# Editing a nanobody against a Desulfonatronovibrio CULT domain-containing protein

Target, a CULT domain-containing protein from Desulfonatronovibrio: MFKTDPSSGSAAESATKNKNQEFTPEDYLICKACSTIITSESLAASINDSHRHVFVNPHGLVFEVRCFSKAMNISGLGPVTSEFSWFPGYSWQAVICAVCDTHLGWSYQSADNEVFFGFISDRLIARSKN

Starting nanobody (VHH), numbered sequentially along the chain: QVQLVESGGGLVQAGDSLRLSCAASGRTFSISVMAWFRQAPGKEREFVAAINLRDGNTYYADSVRGRFTISKDNAKNTVNLRMNSLKSEDTAIYYCAAVEGPGSSSSDLAPGRIYWGQGTQVTVSS

All structures and binding effects below were computed, not measured.

## V33W

When it came to V33W, predicted binding got much worse. The binder's V33, in CDR1, had rested against the target's P58, H59 and G60. The variant had no reliable pose, perhaps because tryptophan was too bulky beside this turn.

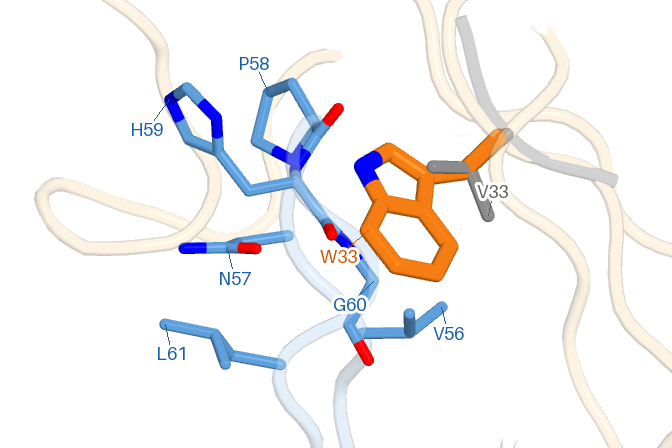
V33W laid onto the parent's pose near target P58, H59 and G60, with the old side chain gray, the new one orange and target residues blue. Throughout, dashed lines are the polar contacts of just the one model drawn; a bond that most other predictions lack is treated as absent in the text.

## V33D

The computed effect of V33D was strongly unfavorable, and no dependable pose emerged. Replacing valine's nonpolar contact with target P58–G60 by aspartate may have buried a charge without a partner.

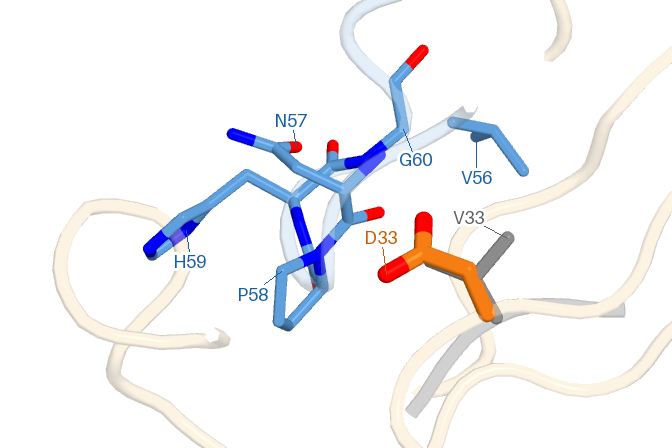
V33D laid onto the parent's pose near target V56–G60.

## P102I

According to the prediction, P102I made the binder worse at holding the target. The CDR3 proline had leaned on target F84, which isoleucine only grazed, and binder S106 lost its side-chain hydrogen bond to target H59. Proline's ring may have helped shape the loop.

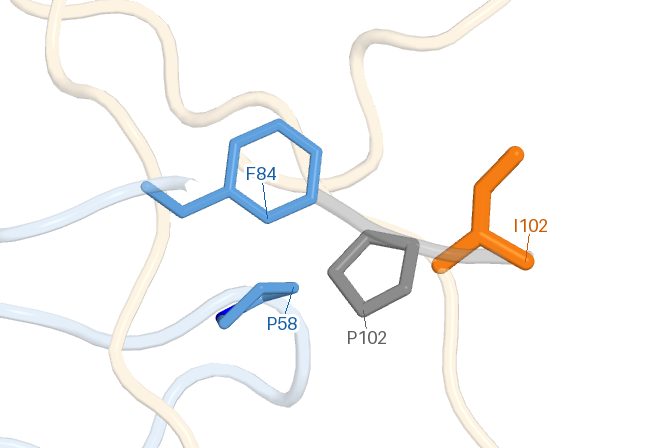
P102I with target P58 and F84.

## E100S

With E100S, modelled binding got much worse. The CDR3 glutamate had lain against target F84, a ring that serine may have been too short to reach. The model could not place the variant with confidence, so the cause stayed uncertain.

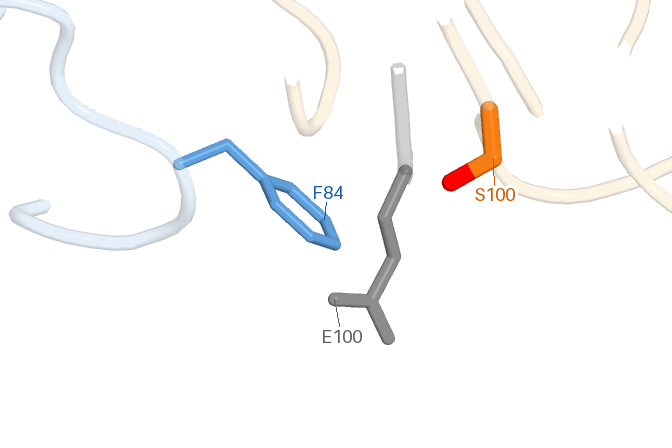
E100S with target F84.

## V99S

The predicted effect of V99S was unfavorable. The CDR3 valine had touched target N57 and P58, whereas serine touched V56 and N57 and hydrogen-bonded to the V56 backbone. Binder P111 gained a backbone hydrogen bond to target W86, but binder N52 lost its bond to the target H59 backbone and binder Y59 left target G60. The new polar contacts apparently did not repay the lost ones.

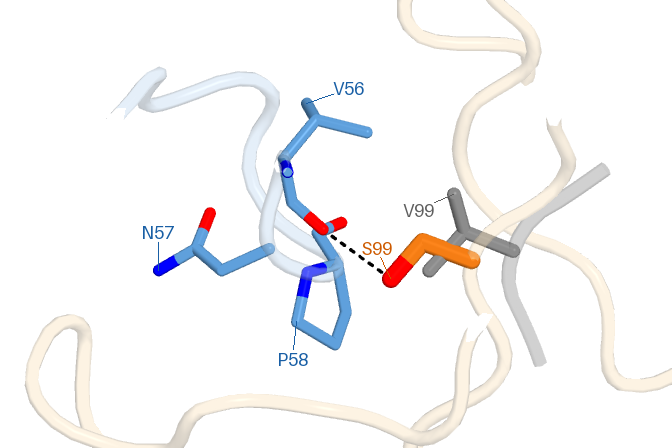
V99S with target V56, N57 and P58.

## G101V and G112Y

According to the prediction, G101V with G112Y left the binder far worse at holding the target, with no trustworthy pose. In CDR3, G101 had skimmed target P58 and F84, and the G112 backbone had hydrogen-bonded to target W86. Glycine allows backbone shapes that other residues resist, but neither edit could be blamed alone.

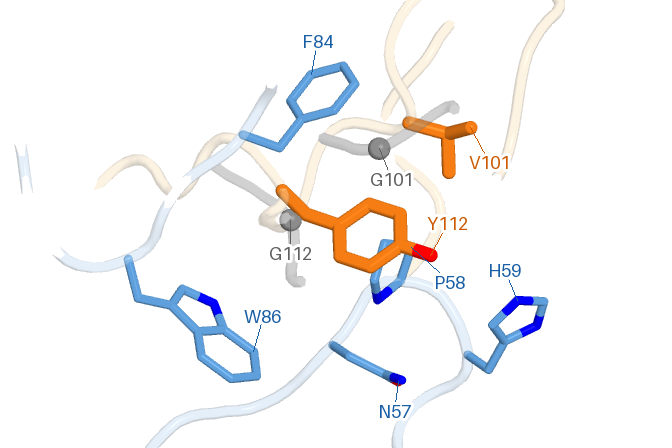
G101V and G112Y laid onto the parent's pose near target P58, F84 and W86.

## Y59L

For Y59L, predicted binding stayed about where it was. The CDR2 tyrosine had contacted target G60, and leucine reached V62 instead, seemingly an even trade. The parent sequence was kept.

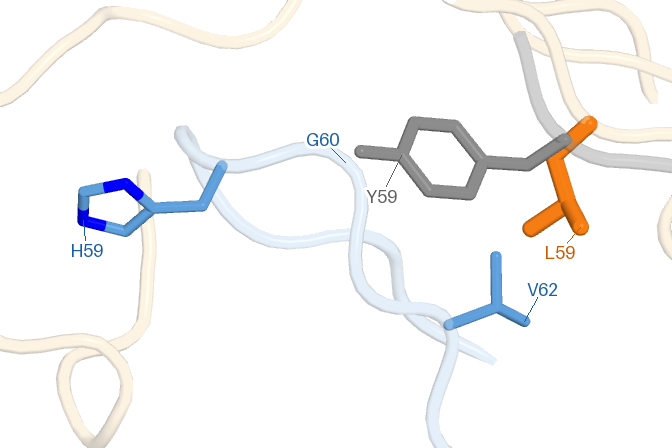
Y59L with target H59, G60 and V62.

## P111F

The modelled effect of P111F was strongly unfavorable. This CDR3 proline had nestled among target F84, W86 and W92, and the variant gave no reliable pose. Aromatic rings stack well on proline, and the larger phenylalanine probably spoiled a close fit.

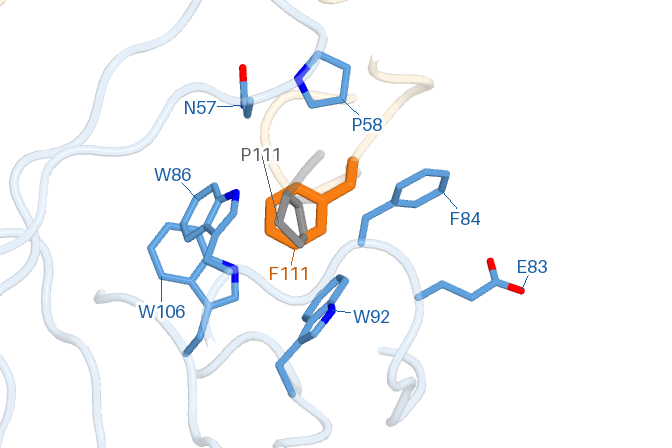
P111F with target F84, W86, W92 and W106.

## G101W

According to the prediction, G101W weakened the binder's hold. Where glycine had only brushed target P58 and F84, tryptophan pressed against P58 and H59, and binder P102 also reached target P58. However, hydrogen bonds from binder S106 to target H59 and from the binder A110 backbone to target N57 disappeared. The added bulk seemed to disturb CDR3.

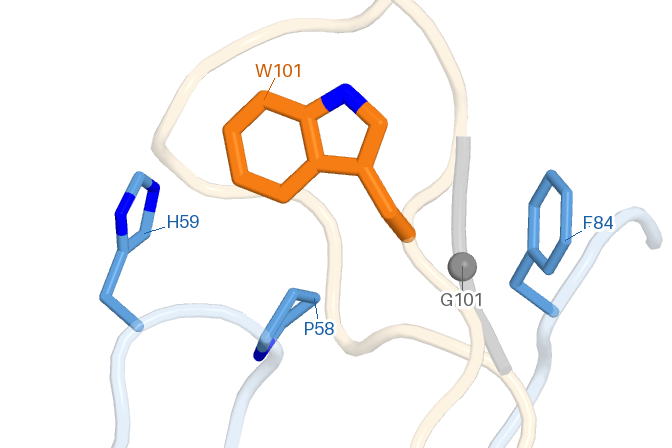
G101W with target P58, H59 and F84.

## Y59W and P102A

When it came to Y59W with P102A, predicted binding got worse. Tryptophan still touched target G60, and alanine still touched target F84. The losses lay elsewhere, in the hydrogen bonds from binder N52 and the S106 side chain to target H59, and could not be assigned to either edit.

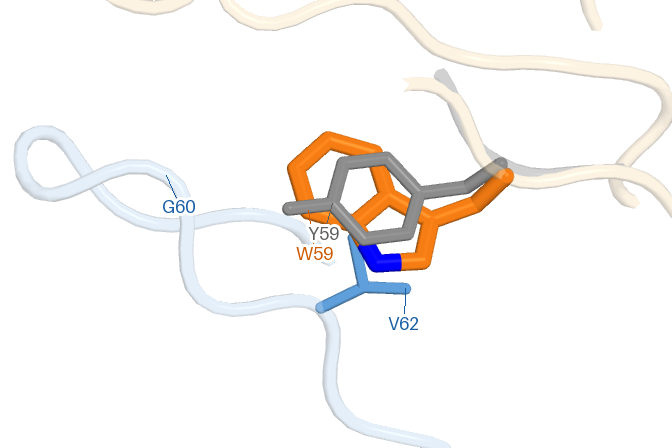
Y59W with target G60 and V62, with the old binder laid onto the new pose.

## A110I

The computed effect of A110I was favorable. In CDR3, alanine had touched target W92 and hydrogen-bonded through its backbone to target N57. Isoleucine gave up that bond but reached both F84 and W92, while binder P111 and G112 gained backbone hydrogen bonds to target W86 and F84, respectively. The larger hydrophobic side chain probably suited this aromatic surface. This design became the parent sequence.

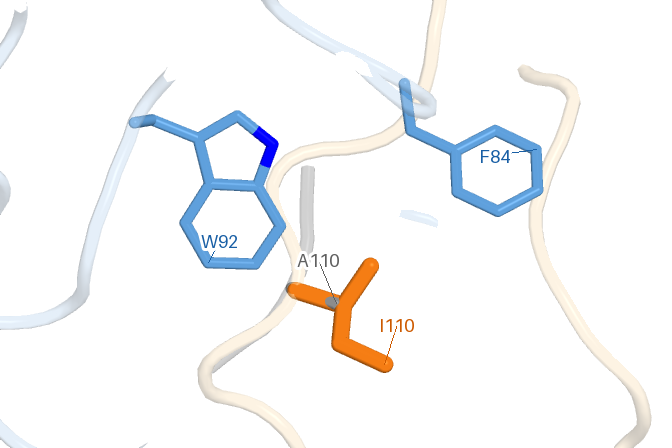
A110I with target F84 and W92.

## P111L

According to the prediction, P111L made the binder far worse at holding the target. Leucine kept proline's contacts with target W86, W92 and W106 and added target Y108, but lost the backbone hydrogen bond to W86. Binder S106 stopped bonding to target H59, and I110 left target F84. New backbone bonds from binder S105 and S107 to target H59, and from I110 to target N57, suggested a rearranged loop that had depended on proline's shape.

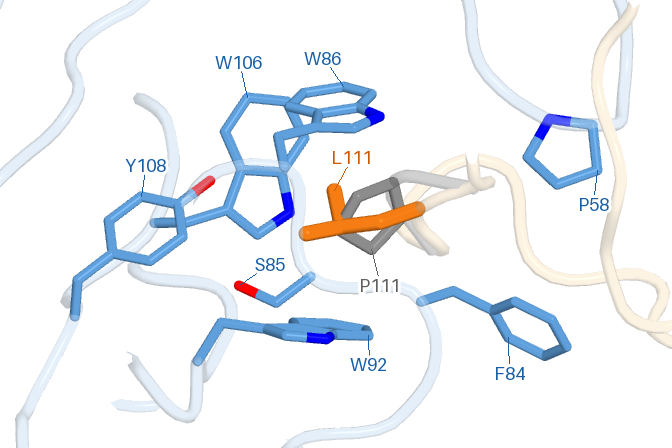
P111L with target F84, W86, W92, W106 and Y108.

## Y59F

With Y59F, modelled binding barely moved. In this parent, the tyrosine had touched target G60 and hydrogen-bonded to the target H59 backbone, and phenylalanine kept only the G60 contact. Binder I110 also left target F84, and P111 lost its bond to target W86. These interactions appeared dispensable, and the edit was not kept.

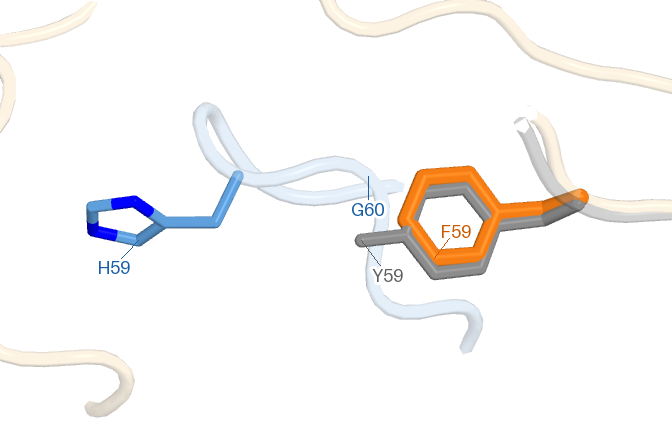
Y59F with target H59 and G60.

## L109Y

The predicted effect of L109Y was favorable. The CDR3 leucine had sat against target L77, A94 and H103, with a backbone hydrogen bond to target W106. Tyrosine retained all of this and reached target W92, perhaps filling the site better. Binder S107 and I110 gained backbone bonds to target H59 and N57, respectively, while the contacts that A110I had added to target F84 and W86 faded. This design, carrying A110I and L109Y, became the parent sequence.

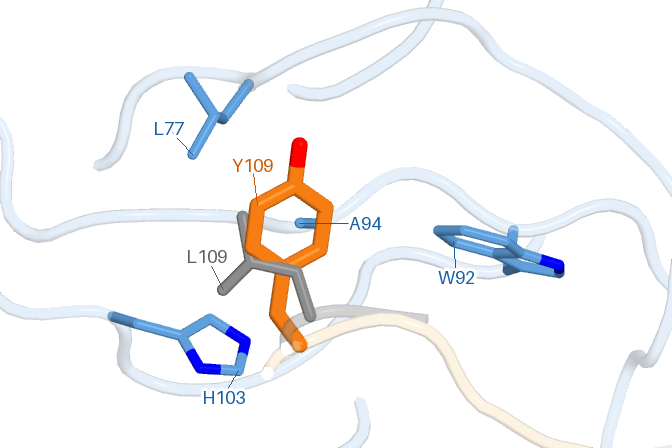
L109Y with target L77, W92, A94 and H103.

## V33L

According to the prediction, V33L left the binder's hold essentially unchanged. Leucine touched target V56 in place of valine's P58–G60. Binder Y59 regained its hydrogen bond to the target H59 backbone, while binder S32 lost its bond to the target P58 backbone and V99 left target V56. The changes seemed to cancel, and the parent sequence stood.

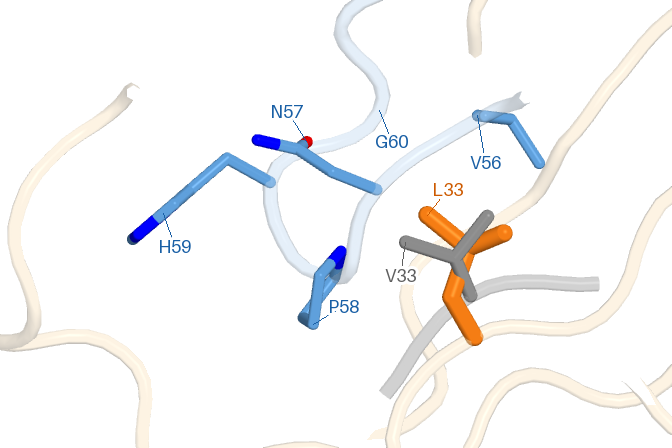
V33L with target V56–G60.

## V33S and I114M

When it came to V33S with I114M, predicted binding got better. Serine replaced valine's contact with target P58–G60 by a hydrogen bond to the target N57 backbone. In CDR3, methionine kept isoleucine's contact with target F55 and exchanged W86 for V56. Binder S32, F47 and A50 gained contacts with target P58, V56 and G60, respectively, although the S107 and I110 backbone bonds were lost.

A small neutral hydroxyl may have let the binder settle closer to the turn, and flexible methionine may have suited the hydrophobic strand. Neither edit was tested alone, and both entered the parent sequence.

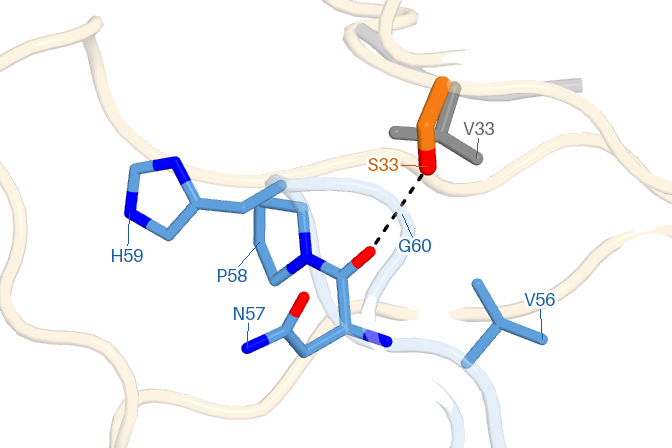
V33S with target V56–G60.

## S33D and Y59H

The computed effect of S33D with Y59H was unfavorable. Aspartate traded serine's bond to the target N57 backbone for one to the G60 backbone, and touched P58. The new histidine scarcely reached target G60, whereas tyrosine had covered G60 and L61. Binder A50 lost its contact with target G60, and N52 lost its contact and bond with target H59.

The binder's S107 and I110 backbone bonds returned, and Y109 touched target W92, apparently without compensating. The result echoed V33D, though Y59H could have contributed.

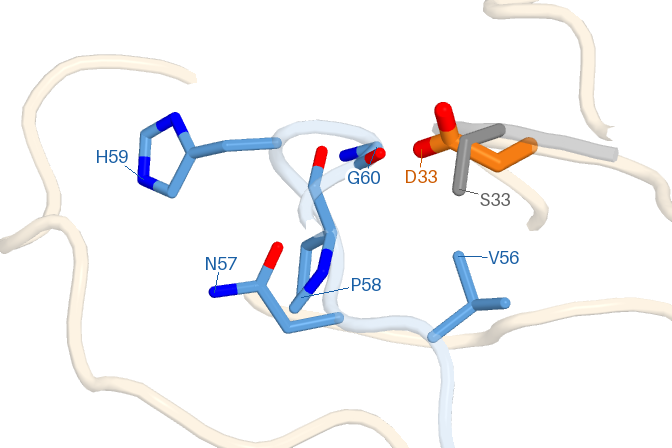
S33D with target V56–G60.

## S106N and P111Y

According to the prediction, S106N with P111Y made the binder far worse at holding the target. The CDR3 serine had bonded to target H59 through its backbone and side chain, but asparagine hardly reached it. Tyrosine extended proline's contacts with target F84, W86 and W92 to S85, W106 and Y108, and hydrogen-bonded to Y108. Binder I110 gained contacts with target P58 and H59, and binder S107 gained a backbone bond to H59. The loop had probably shifted, as with P111L, but the edits' effects could not be separated.

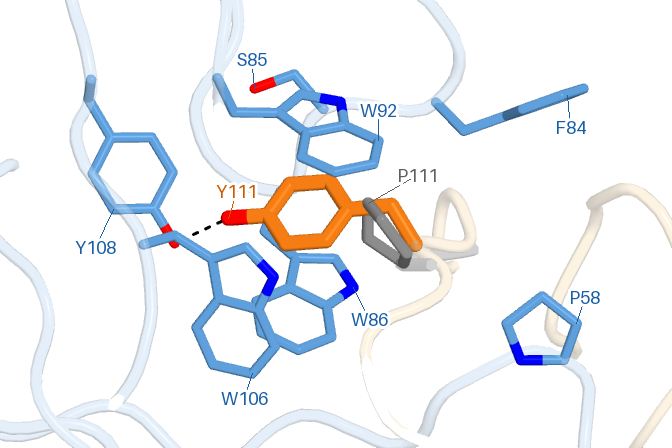
P111Y with target F84, W86, W92, W106 and Y108.

## The best design

The best design carried V33S, L109Y, A110I and I114M. It was predicted to bind far better than the start, with a confidently modelled interface.

Final sequence: QVQLVESGGGLVQAGDSLRLSCAASGRTFSISSMAWFRQAPGKEREFVAAINLRDGNTYYADSVRGRFTISKDNAKNTVNLRMNSLKSEDTAIYYCAAVEGPGSSSSDYIPGRMYWGQGTQVTVSS

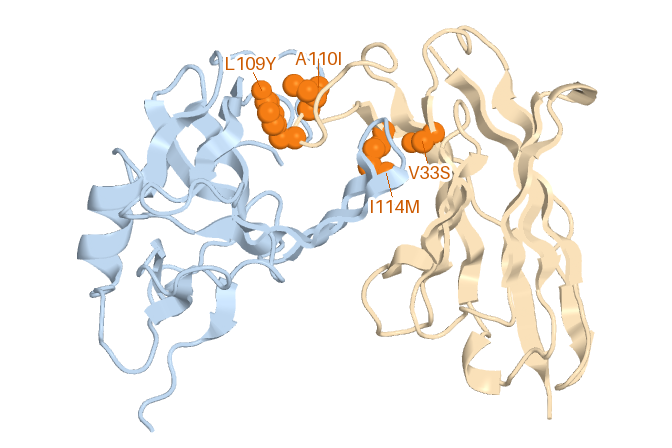
The final complex, with the target pale blue, the binder pale orange and side chains that differ from the start as orange spheres.

## What the predictions favored against this target

On the target's aromatic surface of F84, W86 and W92, the predictions favored proline at binder position 111 and the hydrophobic isoleucine at 110. Next to these, they favored tyrosine at 109, against target L77, A94 and H103. Binder E100 and P102 were best retained against target F84.

Around the target's N57–G60 turn, the predictions favored preserving hydrogen bonds. Every design that lost the bond from binder N52 or the S106 side chain to target H59 fared worse. Binder position 33 accepted valine or leucine, or serine when paired with M114, and valine was preferred to serine at 99. Binder position 59 tolerated tyrosine, phenylalanine or leucine. The target's strand residues V54, F55, V56 and V62 were covered by hydrophobic side chains from binder M114 and framework F37 and F47, though those phenylalanines were never varied.

The predictions argued against tryptophan or aspartate at binder position 33, bulk at G101, shortening E100 to serine and, most strongly, larger residues at P111. Extra contacts did not rescue designs that appeared to displace CDR3.